Nanobody variants against the toxin YoeB

The target is the toxin YoeB from Candidatus Collierbacteria, and the binder is a nanobody; residues are numbered sequentially along each chain.

Target sequence: MFTILPIDPEVIDQAKKHNLSKKFQKCCDLIVTNIVHPSLNVELMKPKQLEIYSFRIDRKYRALFLYQDNKQAIEIVAITVHYH

Starting nanobody, the first template: QVQLVESGGGLVQAGGSLRLSCAASGRTDGIKFMGWFRQAPGKEREFVAAINVARGRIYYADSVKGRFTISRDNAKNTVYLQMNSLKPEDTAVYYCAAWFFNNEGTSTDGIDYYWGQGTQVTVSS

Modelled complex:
Amino acid sequence: MFTILPIDPEVIDQAKKHNLSKKFQKCCDLIVTNIVHPSLNVELMKPKQLEIYSFRIDRKYRALFLYQDNKQAIEIVAITVHYH
Amino acid sequence: QVQLVESGGGLVQAGGSLRLSCAASGRTDGIKFMGWFRQAPGKEREFVAAINVARGRIYYADSVKGRFTISRDNAKNTVYLQMNSLKPEDTAVYYCAAWFFNNEGTSTDGIDYYWGQGTQVTVSS
Repeated sequence: MFTILPIDPEVIDQAKKHNLSKKFQKCCDLIVTNIVHPSLNVELMKPKQLEIYSFRIDRKYRALFLYQDNKQAIEIVAITVHYH
Repeated sequence: QVQLVESGGGLVQAGGSLRLSCAASGRTDGIKFMGWFRQAPGKEREFVAAINVARGRIYYADSVKGRFTISRDNAKNTVYLQMNSLKPEDTAVYYCAAWFFNNEGTSTDGIDYYWGQGTQVTVSS
């Protein structure tokens, strides 16, 4: 179980800009209790040494995050478009 | 736009040291990470070291841990790579890089890189 650090207003604004506020909140609720849930599709981004992770919001958007406080918290740093 | 200018490369004997510098200019207030990659002839560009600008956390590739030290001068938006105990295997073009998180959908995986021109490091045996 994780604590989500206070989310930067800029990230909240990005969620609003793309009409993702409800989906983003649902993902945040899910990740704190079940980070391995298949719908989240948590990925380690390259280069792996930076330990930047992502979770899926929907088919188009992901959130980027870092683990903090000895992996007891997560810091969400951006919402971004996922390309295939 | 961000411009990155590297300096400090050269030719050195194995066991020697070099110090690379990279100065960032332009729109630097969005930079989240600064660091170094390298590319040897015929190989893909590989990660060397980075620093998280806001939190100061430092990262190294396993191949350079204990030999290389990254540092940053916050006032000058400049990062340094102190390379000690150099080996012929460290021979490569070293590139300074800066990372941003891209919210506008123009890059793969939401991370944008800006690259310097590269500086040659040659370690002779």

Every structure and every outcome here is computed, taken from a model's scoring of the interface, and none has been measured at the bench.

Quick pass on N102L with E104R, both in CDR3 of the nanobody: the pair seems binding-neutral in the prediction. In the template, Asn102 makes a backbone hydrogen bond to the target's Thr80, and Glu104 forms a salt bridge with the target's Lys17. Neither Leu102 nor Arg104 keeps a steady contact. Arginine carries the same charge as Lys17, so losing the salt bridge makes sense, but the contacts don't show why losing both interactions costs so little. The template stays as it was.

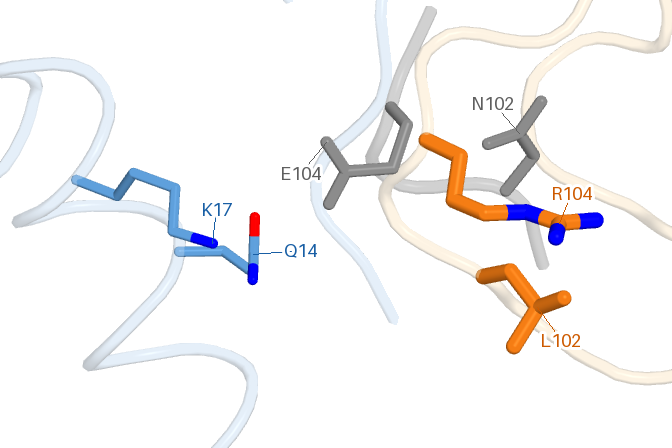
Close-up of N102L and E104R, with the old side chains in gray, the new ones in orange and the target's Gln14 and Lys17 in blue. The close-ups each come from a single predicted structure, whose polar contacts are dashed; only those that persist from model to model count as bonds in the text.

The CDR2 pair A50T and Y59F is predicted to be unfavorable for binding. In the template, Tyr59 packs against Gln49 and Leu50 of the target, while Ala50 only grazes Leu50. The model can't place the variant reliably, so there are no new contacts to compare. Y59F removes a polar hydroxyl and A50T adds bulk, and either could be the problem; the pair doesn't separate them. The template is unchanged.

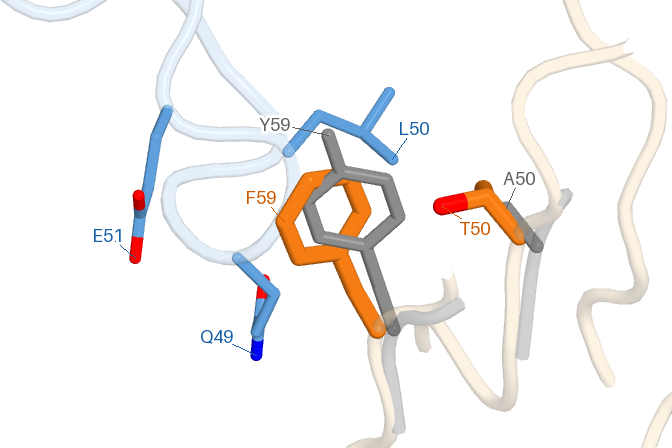
Close-up of A50T and Y59F, the variant laid onto the earlier design's pose, with the target's Gln49, Leu50 and Glu51.

On this prediction, F33Y in CDR1 together with G110I in CDR3 would make binding no different. Tyr33 packs on the target's Leu50 and Ile52 just as Phe33 does. Gly110 lies lightly against Leu64 and Thr80, whereas Ile110 packs on Met45, Leu64, Thr80 and His82. Asn102 also gains a backbone-to-backbone hydrogen bond with Val81, while Asn103 loses its packing on Gln14. The extra greasy contact at 110 seems to buy little, perhaps because some of it falls on polar neighbors. Neither mutation is carried forward.

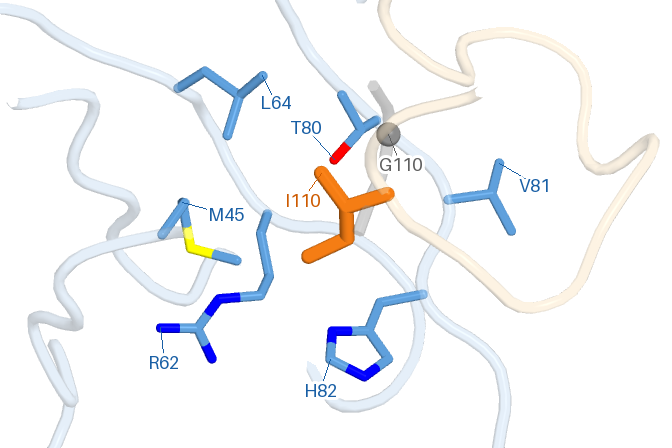
Close-up of G110I, with the target's Met45, Arg62, Leu64, Thr80, Val81 and His82.

For the N103Y and G105L variant, both mutations in CDR3, predicted binding to the target probably persists unchanged. Asn103 packs on the target's Gln14. Tyr103 keeps that packing, adds a hydrogen bond to Gln14 and reaches Ala78. Gly105 touches Val81 only lightly, and Leu105 has no steady contact at all. A larger aromatic ring with a hydroxyl can plausibly do more against Gln14, but the contacts don't explain why the gain fails to register. The template stays.

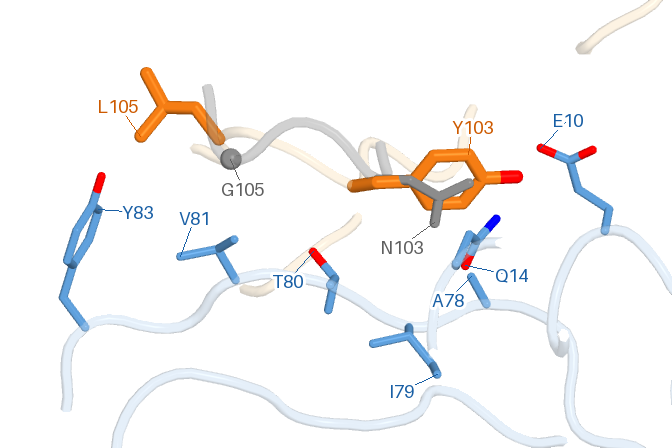
Close-up of N103Y and G105L, with the target's Glu10, Gln14, Ala78, Ile79, Thr80, Val81 and Tyr83.

Quick pass on Y59E in CDR2 with I111P in CDR3: the pair seems to hurt binding, as modelled. Tyr59 packs on Gln49 and Leu50 in the template, and Ile111 lightly touches Met45, Lys46, Ile52 and Leu64. Again the model finds no placement it trusts for the variant. One likely contributor is charge, since Glu59 would sit near the target's own Glu51, but the proline came along too and may share the blame. The template is kept.

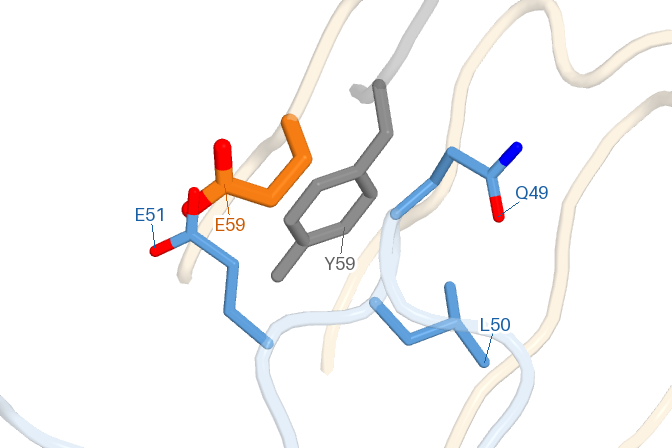
Close-up of Y59E, with the target's Gln49, Leu50 and Glu51.

The CDR3 pair E104H and G110R is predicted to be neutral for binding. His104 loses the salt bridge that Glu104 makes with the target's Lys17 and finds no steady contact in its place. Arg110 swaps glycine's light touch on Leu64 and Thr80 for an equally light one on Met45 and Lys46. A positive side chain has little to gain beside a lysine, which may be why Arg110 never settles into firm contact. The template carries on unaltered.

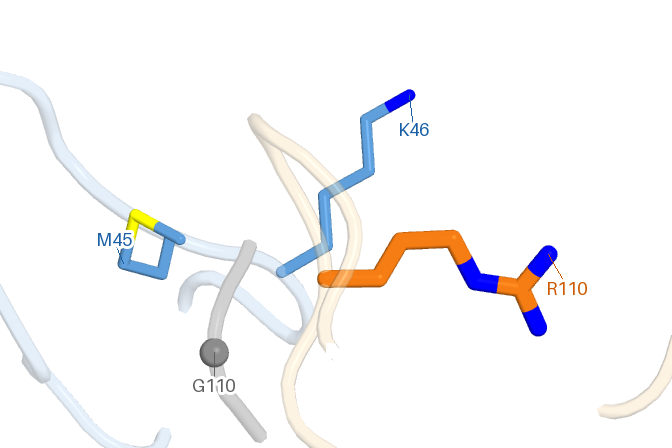
Close-up of G110R, the old binder laid onto the new pose, with the target's Met45 and Lys46.

On this prediction, G110T alone would make binding no different. The glycine's faint contact with Leu64 and Thr80 gives way to Thr110 packing on the target's Lys46. This is a small side chain meeting a flexible, charged one, so a negligible effect is reasonable. The template still has glycine at 110.

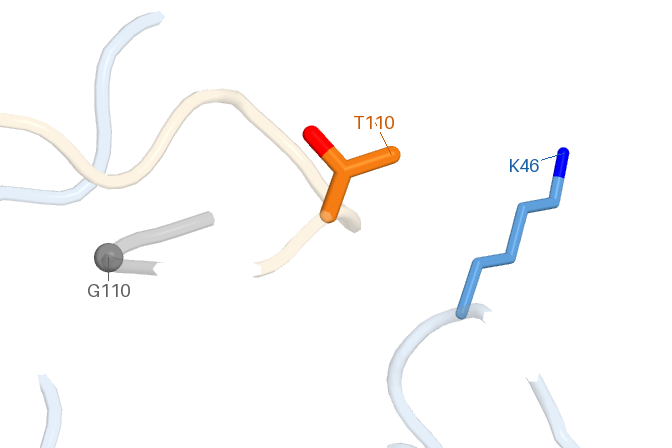
Close-up of G110T, with the target's Lys46.

For the A54R variant, a single mutation in CDR2, predicted binding to the target probably improves. Ala54 has no steady contact with the target. Arg54 forms salt bridges with two acidic residues, Asp8 and Glu75. Opposite charges meeting where there was nothing before is the simplest explanation. A54R is carried forward, and the design containing it becomes the new template.

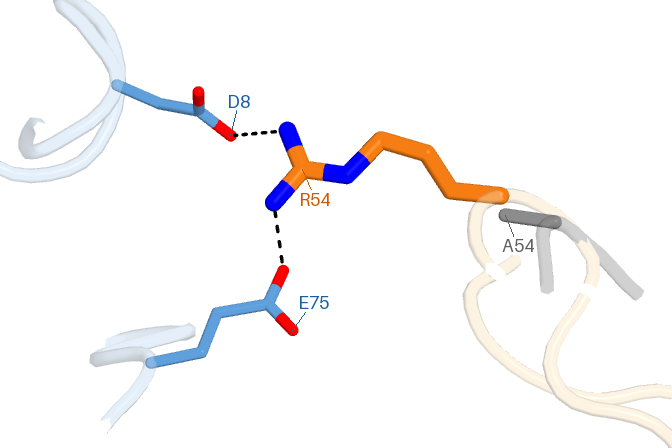
Close-up of A54R, with the target's Asp8 and Glu75.

Quick pass on F33Y with G110L, added to the A54R template: the pair seems binding-neutral by prediction. Phe33 now packs on Leu50, Ile52 and Leu66 of the target, and Tyr33 keeps the first two. Leu110 gains packing on Met45, Arg62, Leu64 and His82. Elsewhere, Asn102 picks up a backbone-to-backbone hydrogen bond with Val81, and Asp109 comes away from Met45. The gains and losses may simply offset each other. The template remains the A54R design.

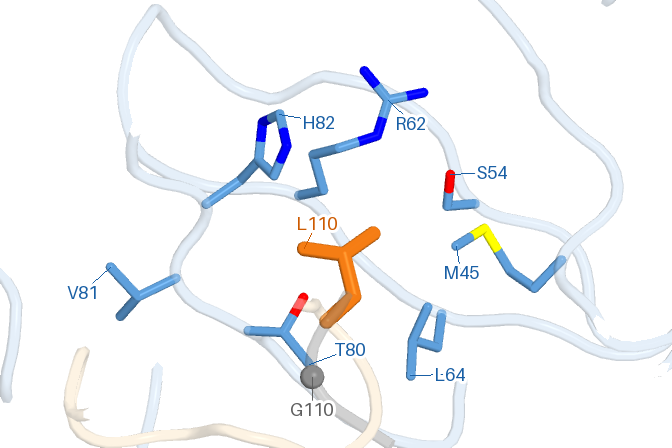
Close-up of G110L, with the target's Met45, Ser54, Arg62, Leu64, Thr80, Val81 and His82.

F33Y in CDR1 with T106P in CDR3 is predicted to be highly favorable for binding, a large gain. Tyr33 again holds Leu50 and Ile52 without Leu66, and Pro106 touches Tyr83 as lightly as Thr106 does. The difference lies in the CDR3 backbone: Asn102 now bonds with the backbone of Val81, Ser107 with that of Tyr83, and the backbone of Asn103 with His18. Arg54 keeps Asp8 but loses Glu75. Proline stiffens a chain, which may help the loop hold this shape, though the pair was never split. Both mutations join A54R in the new template.

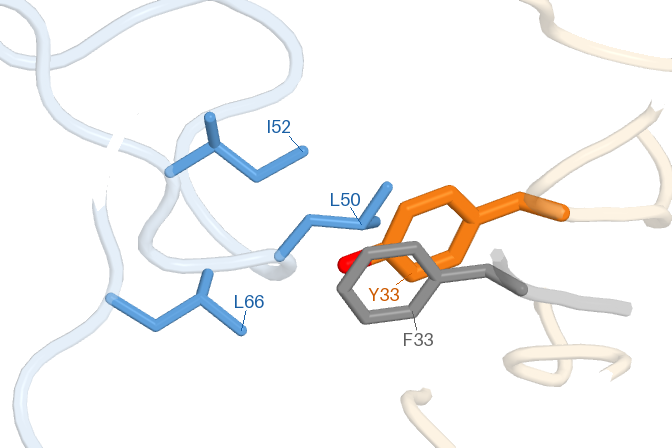
Close-up of F33Y, with the target's Leu50, Ile52 and Leu66.

On this prediction, G110L alone would make binding much weaker. In the current template, Gly110 makes a backbone-to-backbone hydrogen bond with the target's Val81. Leu110 packs on Met45, Arg62, Leu64, Thr80 and His82, but that bond is gone. So are the backbone hydrogen bond from Thr108 to His82 and the packing of Asp109 and Ile111 on Met45. The added bulk probably disturbs a backbone pairing that needs a small residue. The template keeps its glycine.

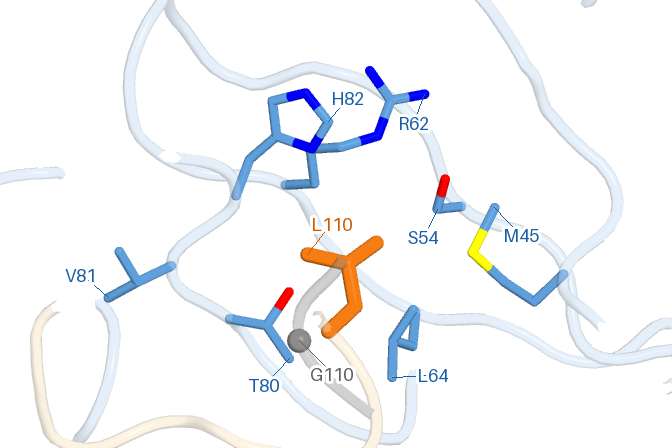
Close-up of G110L, with the target's Met45, Ser54, Arg62, Leu64, Thr80, Val81 and His82.

For the F101V variant, a single CDR3 mutation, predicted binding to the target probably deteriorates badly. Phe101 packs on Ile52, Leu64, Val77 and Ala78, and Val101 reaches only Leu64 and Ala78. Asn102 gains a backbone hydrogen bond to Thr80, but Asn103 loses Gln14, and the backbone bonds of Ser107 with Tyr83 and Gly110 with Val81 disappear. Valine is likely too small to fill the greasy patch that the phenyl ring covers. Phe101 stays in the template.

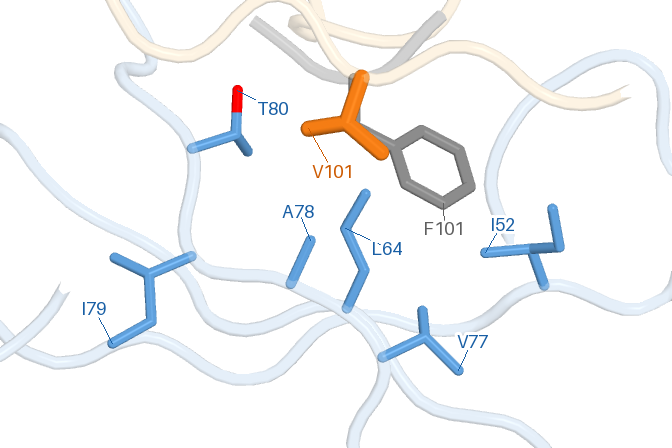
Close-up of F101V, with the target's Ile52, Leu64, Val77, Ala78, Ile79 and Thr80.

Quick pass on N103T with G110L, both in CDR3: the pair seems to hurt binding in the model. Thr103 still packs on the target's Gln14 but gives up the backbone hydrogen bond to His18. Leu110 makes the same broad packing as it does alone and again lacks the backbone bond with Val81. Asp109 also leaves Met45, and Ile111 leaves Leu64. The bulk at 110 is a likely contributor, while the share owed to Thr103 can't be read from the pair. The template is unchanged.

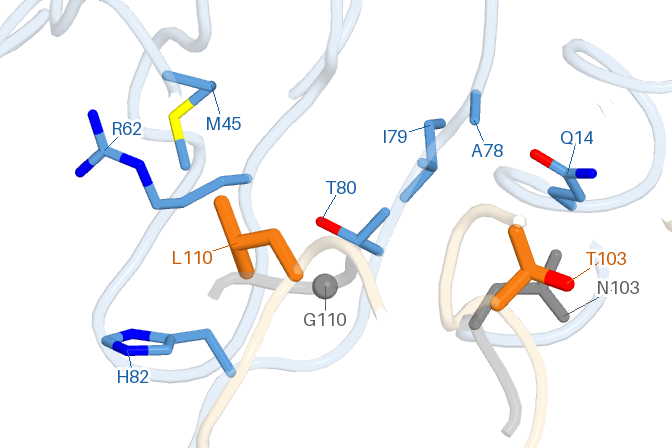
Close-up of N103T and G110L, with the target's Gln14, Met45, Arg62, Ala78, Ile79, Thr80 and His82.

Y33G in CDR1 with Y59E in CDR2 is predicted to be strongly unfavorable for binding. Tyr33 packs on Leu50 and Ile52, and Gly33 has no side chain to do so. Tyr59 packs on Leu50, while Glu59 ends up close to the target's Glu51, a clash of like charges. The whole pose shifts. Arg54 packs on Asp8, Arg55 on Glu75, and the side chain of Arg57 bonds to the backbone of Tyr67, but Phe47 loses Pro47, and Asn102 and Ser107 lose their backbone bonds with Val81 and Tyr83. The template stays.

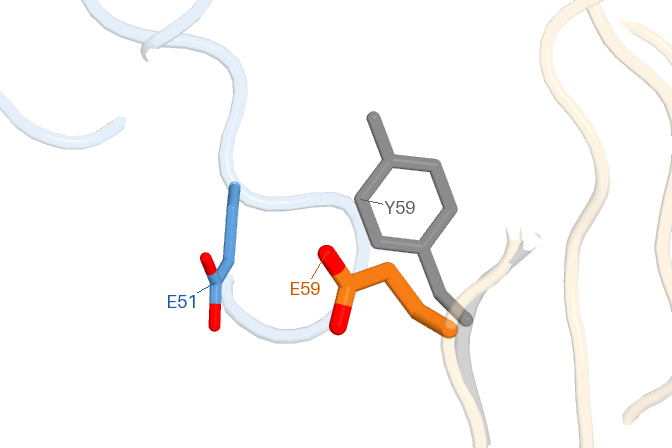
Close-up of Y59E, the old binder laid onto the new pose, with the target's Glu51.

On this prediction, N102Q with T108P in CDR3 would make binding much weaker. Gln102 loses the backbone bond with Val81 and only skims Ile79 and Thr80, whereas Pro108 keeps the backbone hydrogen bond to His82. The backbone bonds of Asn103 to His18, Ser107 with Tyr83 and Gly110 with Val81 all go. Gains in CDR2, including an Arg54 salt bridge with Glu75, don't make up for this. A loop that has lost its backbone pairing probably explains the drop, but not which mutation caused it. Neither is kept.

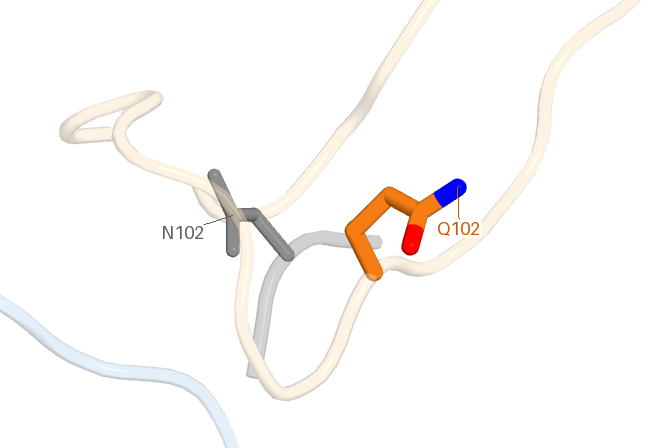
Close-up of N102Q, with no target residue close enough to be drawn.

For the variant with Y59N in CDR2 and W99I in CDR3, predicted binding to the target probably improves. The side chain of Asn59 hydrogen-bonds to the backbone of Gln49 and packs on Gln49 and Leu50, where Tyr59 packs on Leu50 alone. Trp99 packs on Pro47 and Leu50, and Ile99 merely brushes Leu50. Lys32 gains a salt bridge with Glu10 and Phe37 packs on Pro47, while Thr108 loses His82. A compact, neutral, polar side chain seems to suit position 59, though the pair leaves the credit shared. Both mutations enter the new template.

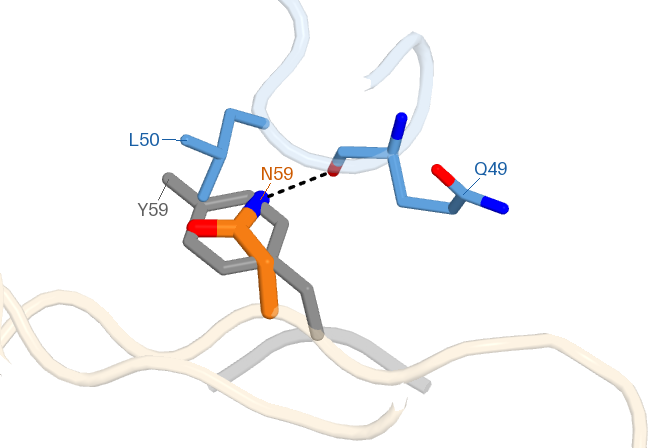
Close-up of Y59N, with the target's Gln49 and Leu50.

Quick pass on E104K with G110E in CDR3: the pair seems to hurt binding severely, by prediction. Lys104 has no steady contact, as expected of a positive charge facing the target's Lys17. Glu110 packs on Met45, Thr80 and His82 and hydrogen-bonds to His82, but the backbone bond between Gly110 and Val81 is lost. Phe37 also leaves Pro47, Asn103 loses His18 and Asp109 loses Met45. Either mutation could be driving the fall. The template is kept.

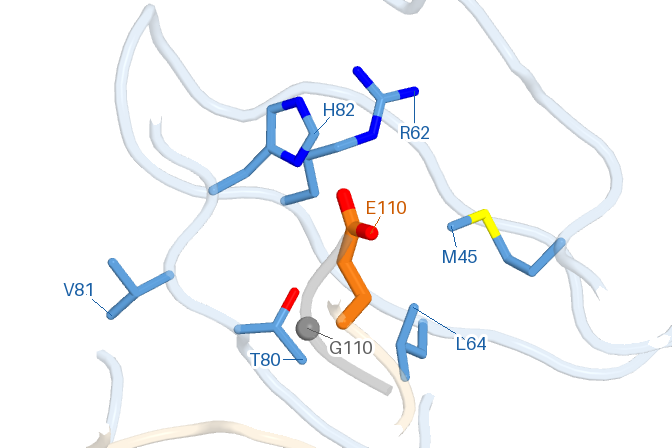
Close-up of G110E, with the target's Met45, Arg62, Leu64, Thr80, Val81 and His82.

Y33M in CDR1 with F101V in CDR3 is predicted to be very unfavorable for binding. Met33 holds Leu50 but not Ile52, and Val101 again keeps Leu64 and Ala78 while losing Ile52 and Val77. Lys32 trades its salt bridge with Glu10 for packing on Val77, and both Phe37 and Phe47 come off Pro47. New contacts from Asn52 to Gln68 and from Arg55 to Leu5 don't compensate. Replacing two aromatic rings probably thins the greasy core, and F101V is already costly alone. The template stands.

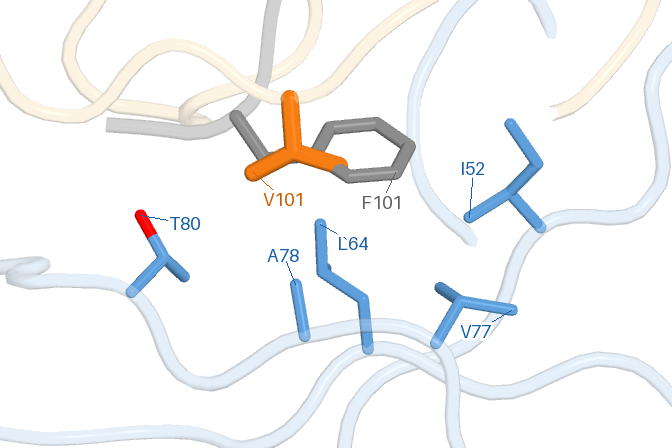
Close-up of F101V, with the target's Ile52, Leu64, Val77, Ala78 and Thr80.

The best design overall is therefore the one carrying F33Y, A54R, Y59N, W99I and T106P, predicted to bind far better than the starting nanobody.

Best design: QVQLVESGGGLVQAGGSLRLSCAASGRTDGIKYMGWFRQAPGKEREFVAAINVRRGRINYADSVKGRFTISRDNAKNTVYLQMNSLKPEDTAVYYCAAIFFNNEGPSTDGIDYYWGQGTQVTVSS

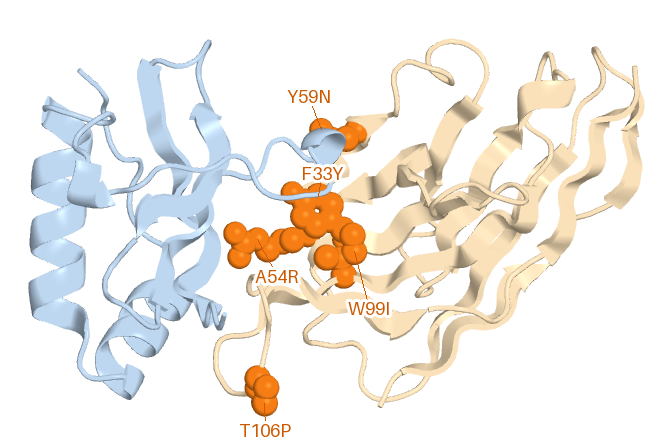
The whole final complex, with the target in pale blue, the binder in pale orange and the side chains that differ from the start as orange spheres.

What the predictions favor for this target is a greasy center, held by paired backbones and ringed by matched charges. Phe101 carries the center, covering the target's Ile52, Leu64, Val77 and Ala78, and it should stay large and aromatic, since valine alone costs a great deal. Position 33 appears to want an aromatic ring over Leu50 and Ile52. Tyrosine serves well there, while glycine and methionine appear only in poor pairs.

Position 110 is best left as glycine once CDR3 pairs with the target's backbone. Several replacements are tolerated in the earlier templates, but leucine alone is very damaging after that pairing forms. The backbone bonds of 102, 103 and 107 also deserve protection, and Pro106 may help, although it was tried only alongside F33Y.

Arg54 is the clearest charge lesson, because a positive side chain there can meet Asp8 and, in some poses, Glu75. Lys32, Arg55 and Glu104 also pair with opposite charges on the target, at Glu10, Glu75 and Lys17. The value of Glu104 is uncertain, since two pairs that lose its salt bridge score about the same. At position 59, asparagine looks suitable beside Gln49 and Leu50, with the caveat that it arrived together with W99I.

The things to avoid are a negative charge at 59 near Glu51, a smaller residue at 101, and side-chain bulk at 110 in the improved loop. More contact is not a reliable guide here: Leu110 touches more of the target than glycine does, yet is predicted to bind far less well.